# A nanobody against a Halohasta universal stress protein

A tyrosine sits among glutamates on one helix of the target, a nucleotide-binding universal stress protein of the UspA family from Halohasta. Nearby lie strands bearing hydrophobic side chains and a helix rich in lysine. Every structure and outcome here is computed from modelled interfaces, and none is measured.

Target sequence: MVVLAAISDADTDEQILAEAVKLADAFDDELHVVHVRSYDSLSDTEQDATDKTVKQQTKAIAAAAVEDVDRSVVPVGLIGQPAAEILEYAEEIDTRYLVIGGQKRSPVGKALFGSTTQKVLLGAERPVVTVMG

Starting nanobody: DVQLQESGGGLVQAGGSLRLSCAASGSLSDFTITGWWRQAPGKEREFVARIYDGDIAYLADSVKGRFTISIDSAENTLALQMNRLKPEDTAVYYCFAWDRGRYWGQGTQVTVSS

Here is the predicted structure of the unmutated complex.
């Protein structure tokens, strides 16, 4: 089976990865790390690139995030609506645990899930581990 | 649309080997996932093996140590090497590709006699 970590190219990715590594090691699972770019995120700073090119750039972000991880990792780059892509990938690879980020801080100090995390939690048919930052 | 075509199925005795191949109308390296599923009579389709981005392979527990999945870049084919076949491996085997959608081949019959 596979542990799947979804990262957002942010400082909190290190905490997500640390927990995902622990789970993958505990179950002797493969570790996959996915990053998703939406078509809306391809702004003026991005070139008019093919889908293949954008997926490779997105995979490179995931690969960079795991550079210091001392085990084998499958870096994955996807393009589309982030929650939908994460959920579809999780089903295709028979995910044991999906590891995602959450935020504990809001303007009033309550736990806050971003829209991607909230959609993943509502749509997941696999166990989800939320790593609060 | 992507078209996938399996070959190499047939009848084999238990303990024997078979090699399945899948040809694709587009480059297999363009798919995030390529792999094999199977369906035995009266059962649901089940996962057998897959390759992620043409590089890293994952196999179902029931076939680990007996099956090997690979891509031949020169021929643009996905292969499943099946060794030490058992009657329980009898099924229609489907080539599979995923990239924002699922693409299936027509299937090839594998029959393992005891």
């Amino acid at each position: 089976m596979v542990v799947l970590a979804a990262i957002s190219d942010a400082d909190t990715d290190e905490q997500i990865l640390a927990e995902a590594v622990k789970l993958a090691d505990a179950f002797d699972d493969e570790l996959h790390v996915v990053h998703v770019r939406s078509y809306d995120s391809l702004s003026d700073t991005e070139q008019d690139a093919t889908d293949k090119t954008v997926k490779q750039q997105t995979k490179a972000i995931a690969a960079a995030a795991v550079e210091d991880v001392d085990r084998s990792v499958v870096p994955v780059g996807l393009i589309g609506q982030p929650a939908a892509e994460i959920l579809e990938y999780a089903e295709e690879i028979d995910t044991r645990y999906l590891v995602i980020g959450g935020q504990k801080r809001s303007p009033v100090g309550k736990a806050l899930f971003g829209s991607t995390t909230q959609k993943v939690l509502l749509g997941a048919e696999r166990p989800v581990v939320t790593v609060m930052g | 649309d992507v078209q996938l075509q399996e070959s190499g199925g047939g009848l084999v005795q238990a303990g024997g080997s078979l090699r399945l191949s899948c040809a694709a109308s587009g480059s297999l390296s363009d798919f995030t996932i390529t792999g094999w599923w199977r369906q035995a009579p009266g059962k649901e389709r089940e996962f057998v093996a897959r390759i992620y981005d043409g590089d890293i392979a994952y196999l179902a527990d029931s076939v680990k140590g007996r099956f090997t999945i690979s891509i031949d870049s020169a021929e643009n084919t996905l292969a499943l090497q099946m060794n030490r076949l058992k009657p329980e491996d009898t099924a229609v085997y489907y080539c599979f590709a995923w990239d924002r959608g699922r693409y299936w081949g027509q299937g090839t019959q594998v029959t393992v006699s005891s």

Numbering runs sequentially along each chain rather than by an antibody scheme. All mutations are in the binder, and each variant is made from, and compared with, the best design so far.

## The three binding loops

Is the p.Tyr52Phe and p.Arg100Asp variant a better binder? No, it is predicted to be poorer. In CDR2, Tyr52 lies against target His32 and Val74; in CDR3, Arg100 hydrogen-bonds to target Tyr39 and pairs with Asp51. The variant has no reliable pose. Placing an acid near Asp51 may hurt, but the lost hydroxyl could also matter.

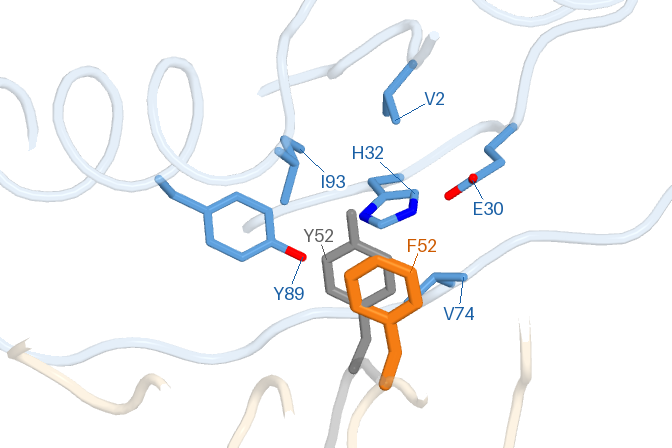
Close-up of p.Tyr52Phe with target His32, Val74 and Tyr89, showing the old side chain in gray, the new in orange and target residues in blue. In every panel, a dashed line is a polar contact in that particular model; some don't hold up in repeat predictions, and the text doesn't count them.

Are p.Arg50Asp and p.Arg102Tyr a gain, a loss or neutral? A predicted loss. Arg50 in CDR2 hydrogen-bonds to the backbone of target Glu92 and touches Ile93, while Arg102 in CDR3 forms a salt bridge with Glu92. No convincing pose emerges, perhaps because two positive charges vanish beside an acidic helix.

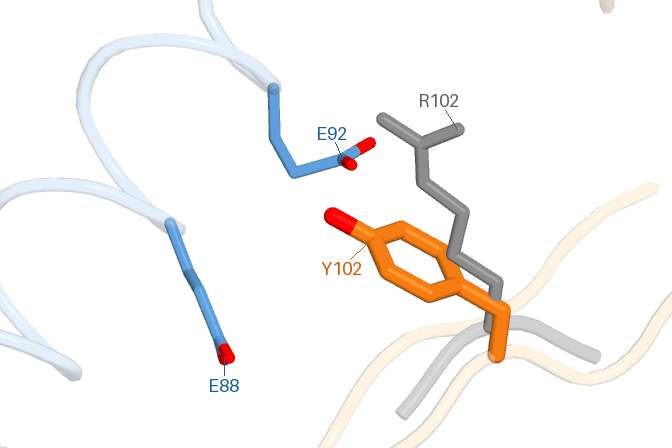
The p.Arg102Tyr mutation with target Glu88 and Glu92, the variant overlaid on the earlier pose.

Is the variant with p.Thr32Pro and p.Arg50Gln worth pursuing? No, it is expected to bind worse, and its placement is uncertain. Thr32 in CDR1 hydrogen-bonds to target Lys55 and rests on Leu78. Proline lacks its hydroxyl and constrains the loop, while glutamine removes the charge at 50; either could be responsible.

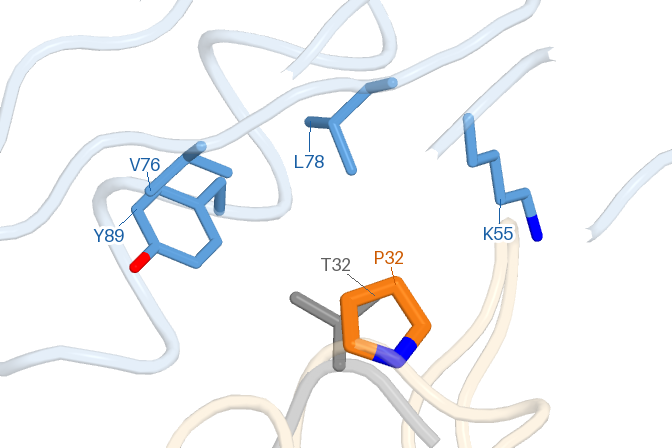
The p.Thr32Pro mutation near target Lys55 and Leu78.

Do p.Trp98His and p.Arg102Glu make a better binder? No, the prediction is poorer, with no dependable pose. Trp98 in CDR3 spreads across target Leu78, Glu88, Tyr89 and Glu92. Histidine offers less surface, and glutamate at 102 would probably repel Glu92. The starting design remains the best so far.

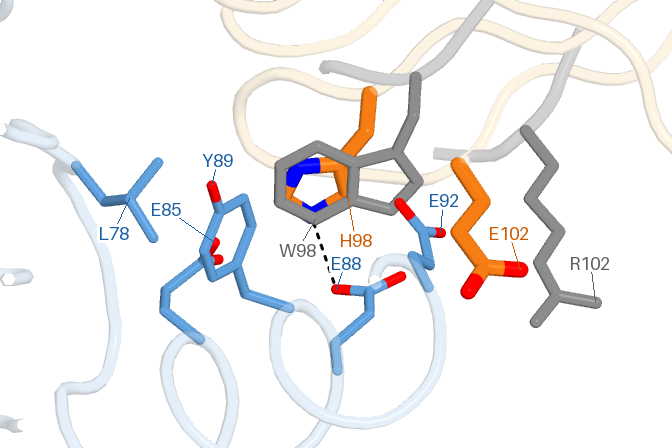
The p.Trp98His and p.Arg102Glu mutations with target Leu78, Glu88, Tyr89 and Glu92.

## Around target Tyr89 and Lys55

How do p.Tyr52Leu and p.Phe96Leu count: gain, loss or neutral? As a predicted gain, and both are carried forward. Leu52 packs against target Tyr89, whereas the tyrosine met His32 and Val74. Position 96 in CDR3 only grazes target Glu92 before and after, and binder Arg102 stops packing on it. The new Tyr89 contact may explain the gain, though neither mutation is tested alone.

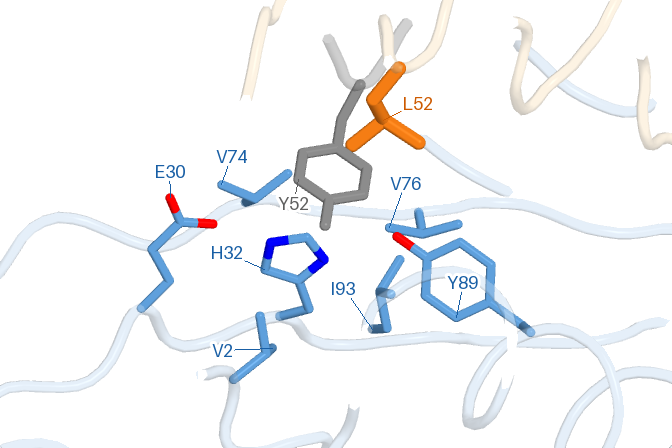
The p.Tyr52Leu mutation among target His32, Val74 and Tyr89.

Are p.Ile33Val and p.Gly101Thr worth keeping? No, computed binding is worse and the pose is unresolved. Ile33 in CDR1 sits on target Tyr89 and Glu92, and Gly101 in CDR3 just brushes Glu88. Valine may reach less well, or threonine may hinder a loop shape that glycine allows.

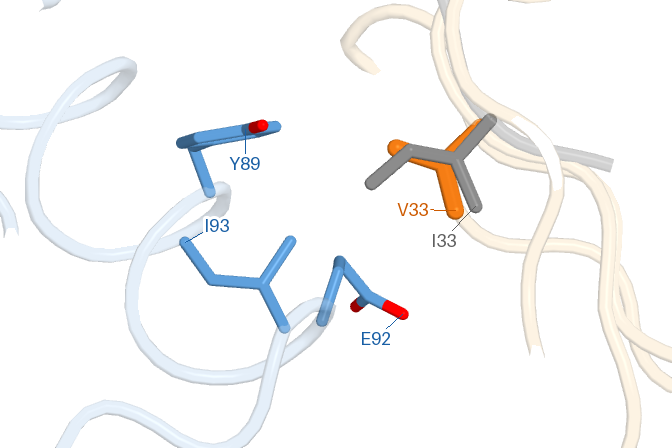
The p.Ile33Val mutation beside target Tyr89, Glu92 and Ile93.

Does the binder improve with p.Asp30Val and p.Arg50Met? No, it is predicted to be far poorer. In the best design so far, the backbone of Asp30 in CDR1 hydrogen-bonds to target Lys55, and Arg50 pairs with target Glu30 while touching Ile93. The variant lacks a trustworthy pose. Methionine could preserve the packing but cannot supply the salt bridge, one possible cause.

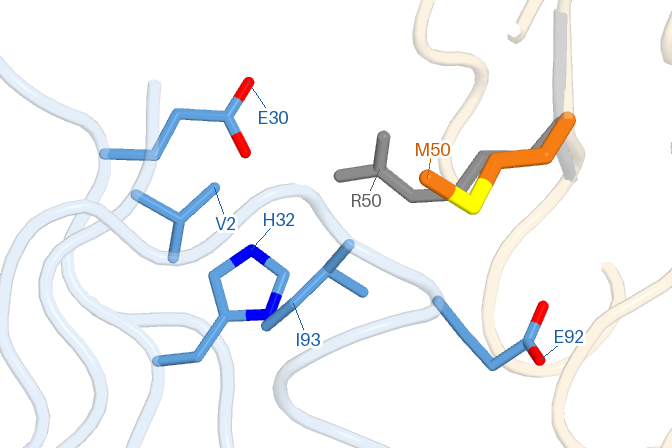
The p.Arg50Met mutation near target Glu30 and Ile93, the variant overlaid on the earlier pose.

Do p.Asp30Trp and p.Trp98Tyr bring a gain, a loss or neither? A large predicted loss, without a settled pose. Here Trp98 adds a hydrogen bond to target Glu88 to its broad packing. Tyrosine may not reproduce that fit, and tryptophan at 30 puts bulk in place of an acid beside the target's lysines.

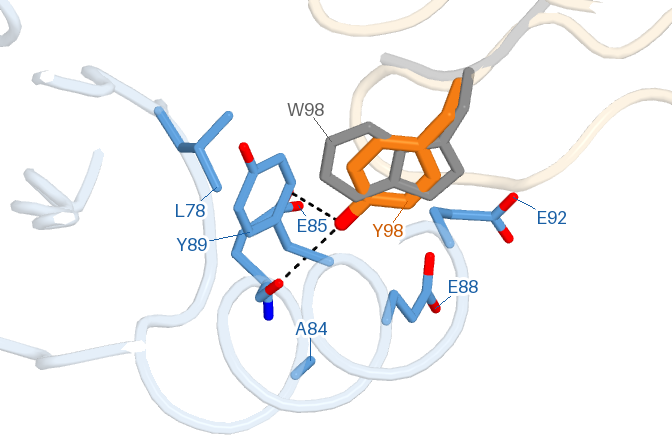
The p.Trp98Tyr mutation with target Leu78, Glu88, Tyr89 and Glu92.

## Target Glu30 and Glu92

Is the p.Leu52Asn and p.Tyr58Asn variant worth pursuing? Yes, it is expected to bind far better and becomes the best design so far. Where Leu52 packed on target Tyr89, Asn52 hydrogen-bonds to it and touches Val74. Asn58 in CDR2 keeps the tyrosine's contact with target Glu30, while binder Trp98 loses its hydrogen bond to Glu88. Small amides seem to suit this partly polar surface, but their contributions cannot be separated.

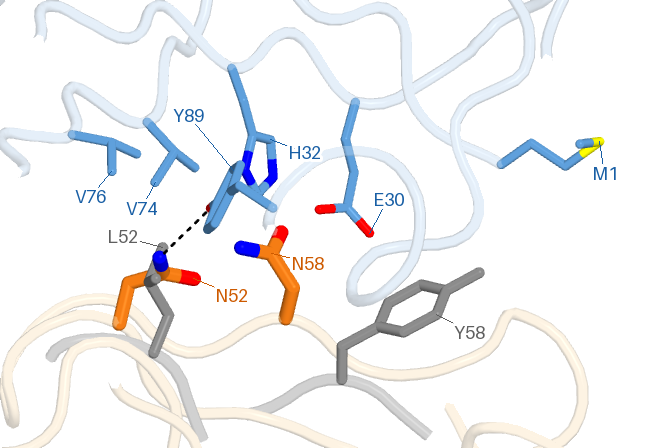
The p.Leu52Asn and p.Tyr58Asn mutations with target Glu30, Val74 and Tyr89.

Is the binder better with p.Ile33Arg and p.Leu96Asp? No, it is modelled as far poorer and cannot be placed with confidence. Ile33 and Leu96 both pack on target Glu92, and Ile33 also covers Tyr89. Arginine may fit that tight spot badly, and aspartate would put like charges together.

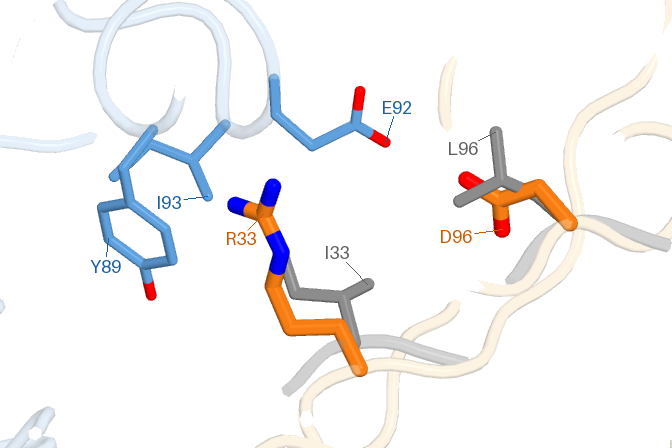
The p.Ile33Arg and p.Leu96Asp mutations near target Tyr89 and Glu92, the variant overlaid on the earlier pose.

Are p.Leu96Lys and p.Arg102Ser a gain, a loss or neutral? A predicted gain, so both stay. Lys96 replaces leucine's packing with a salt bridge to target Glu92, taking over from Arg102, whose serine replacement hardly reaches it. Binder Asp30 loses its backbone bond to Lys55, and Thr32 leaves Leu78. Position 96 may be the better place from which to meet Glu92.

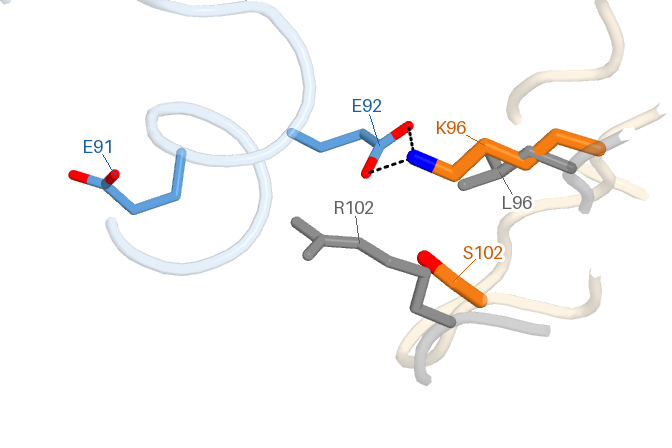
The p.Leu96Lys and p.Arg102Ser mutations with target Glu91 and Glu92.

Do p.Asp55Trp and p.Ser102Arg merit pursuing? No, predicted binding is far worse. Asp55 in CDR2 lightly touches target Lys59, and tryptophan finds no lasting partner. Arg102 regains its packing and salt bridge with target Glu92, so the contacts do not readily explain the drop. Losing an acid near Lys59, or crowding binder Lys96, might contribute.

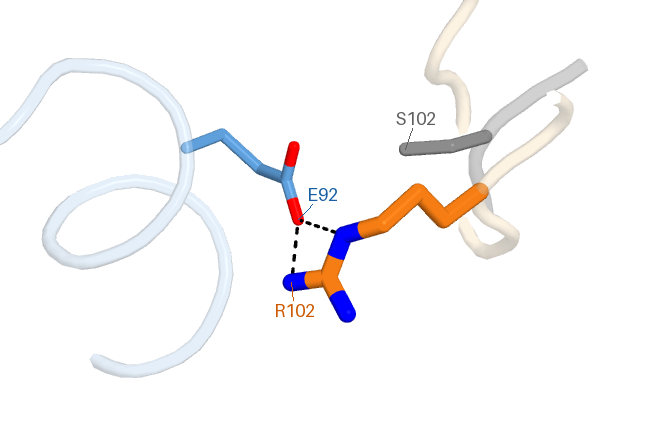
The p.Ser102Arg mutation beside target Glu92.

Do p.Arg50Asn and p.Asn58Trp give a better binder? No, a poorer one is predicted. Asn50 loses the salt bridge to target Glu30. Trp58 covers Glu30, His32 and Val74 but gives up the hydrogen bond Asn58 makes to Glu30. Binder Ser29 gains a bond to target Lys52, while binder Asp30, Ile33 and Asn52 each lose some packing. Extra aromatic surface apparently does not make up for these losses.

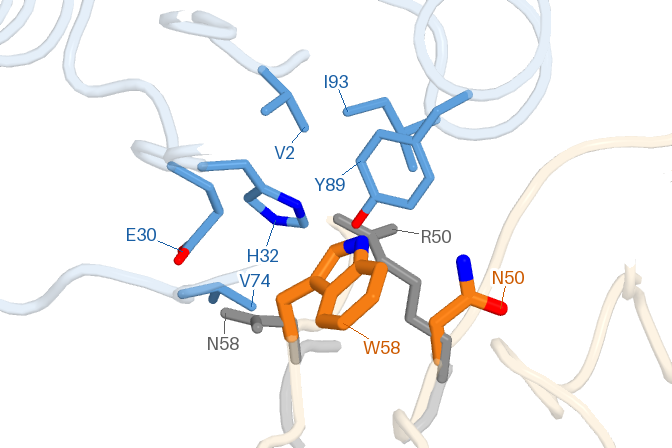
The p.Asn58Trp and p.Arg50Asn mutations with target Glu30, His32 and Val74.

## The lysine helix and neighbouring surfaces

Is the effect of p.Asp53Ser and p.Asp99Ala a gain, a loss or neutral? A large computed loss. Asp53 in CDR2 pairs with target Lys59, and Asp99 in CDR3 with Lys55. The binder adopts a different pose, with Ser53 skimming target Gln81 and Ala99 making no stable contact. Together, the two salt bridges probably help orient it.

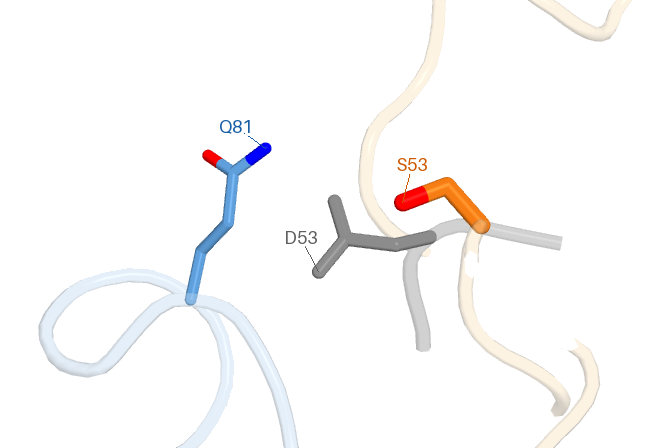
The p.Asp53Ser mutation near target Gln81, the old binder overlaid on the new pose.

Are p.Asp53Met and p.Ile56Asn worth taking forward? No, they are expected to weaken binding greatly. Met53 lies along target Lys55 and Lys59 without the salt bridge, and Asn56 in CDR2 still touches Val74, though with a more polar side chain. Binder Thr32 loses its hydrogen bond to Lys55 as the Asp30 backbone gains one. Contact alone seems a poor substitute for matching chemistry.

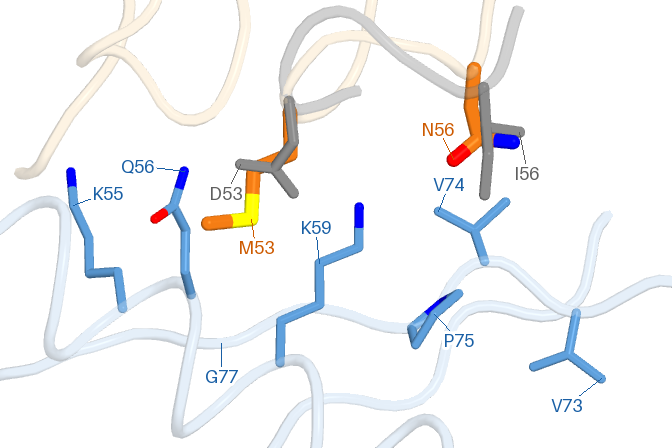
The p.Asp53Met and p.Ile56Asn mutations with target Lys55, Lys59 and Val74.

Is the p.Asn58Phe and p.Trp98Phe variant a better binder? No, it is predicted to be far poorer. Phe58 touches target Glu30 and Val74 but cannot keep the hydrogen bond to Glu30. Phe98 meets target Glu88, Tyr89 and Glu92 as tryptophan does, with a smaller ring. Binder Ile56 leaves Val74, and Asp30 gains a backbone bond to Lys55. Either mutation could drive the decline.

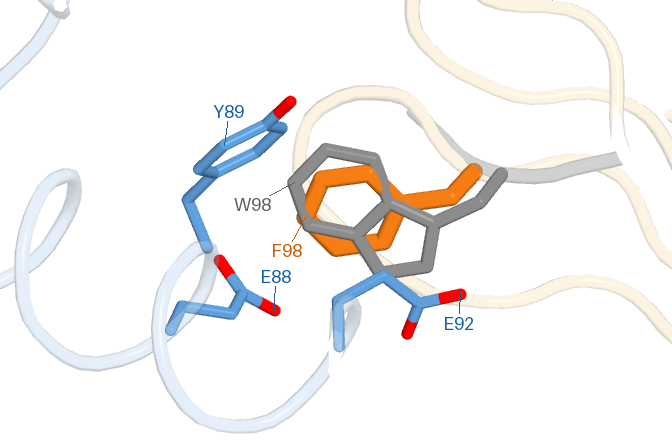
The p.Trp98Phe mutation against target Glu88, Tyr89 and Glu92.

## What the target wants

The best design overall carries p.Tyr52Asn, p.Tyr58Asn, p.Phe96Lys and p.Arg102Ser. It is predicted to bind far better than the start, with a confidently modelled interface.

Final sequence: DVQLQESGGGLVQAGGSLRLSCAASGSLSDFTITGWWRQAPGKEREFVARINDGDIANLADSVKGRFTISIDSAENTLALQMNRLKPEDTAVYYCKAWDRGSYWGQGTQVTVSS

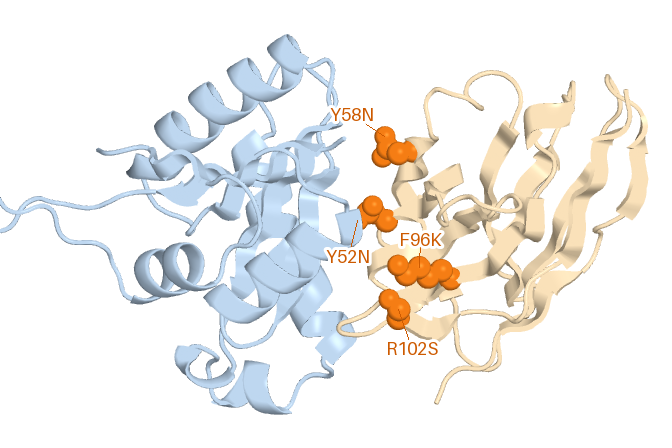
The final complex, with the target in pale blue, the binder in pale orange and side chains that differ from the start as orange spheres.

Because the mutations come in pairs, each single preference is an inference. The predictions favor a hydrophobic core of binder Ile33 and Trp98 over target Tyr89 and Glu92, with Ile56 on Val74. Beside it they favor small amides: binder Asn52 bonding to target Tyr89, and Asn58 to Glu30.

Around that core, they favor complementary charges. Binder Arg50 meets target Glu30, and Lys96 meets Glu92, with a small serine at 102. Binder Asp30, Asp53 and Asp99 pair with target Lys52, Lys59 and Lys55 respectively, and the binder's Thr32 also hydrogen-bonds to Lys55.

The predictions weigh against removing those charges, placing acids opposite Glu92, shrinking Trp98, replacing Ile33 or putting aromatic bulk at binder positions 30, 55 or 58.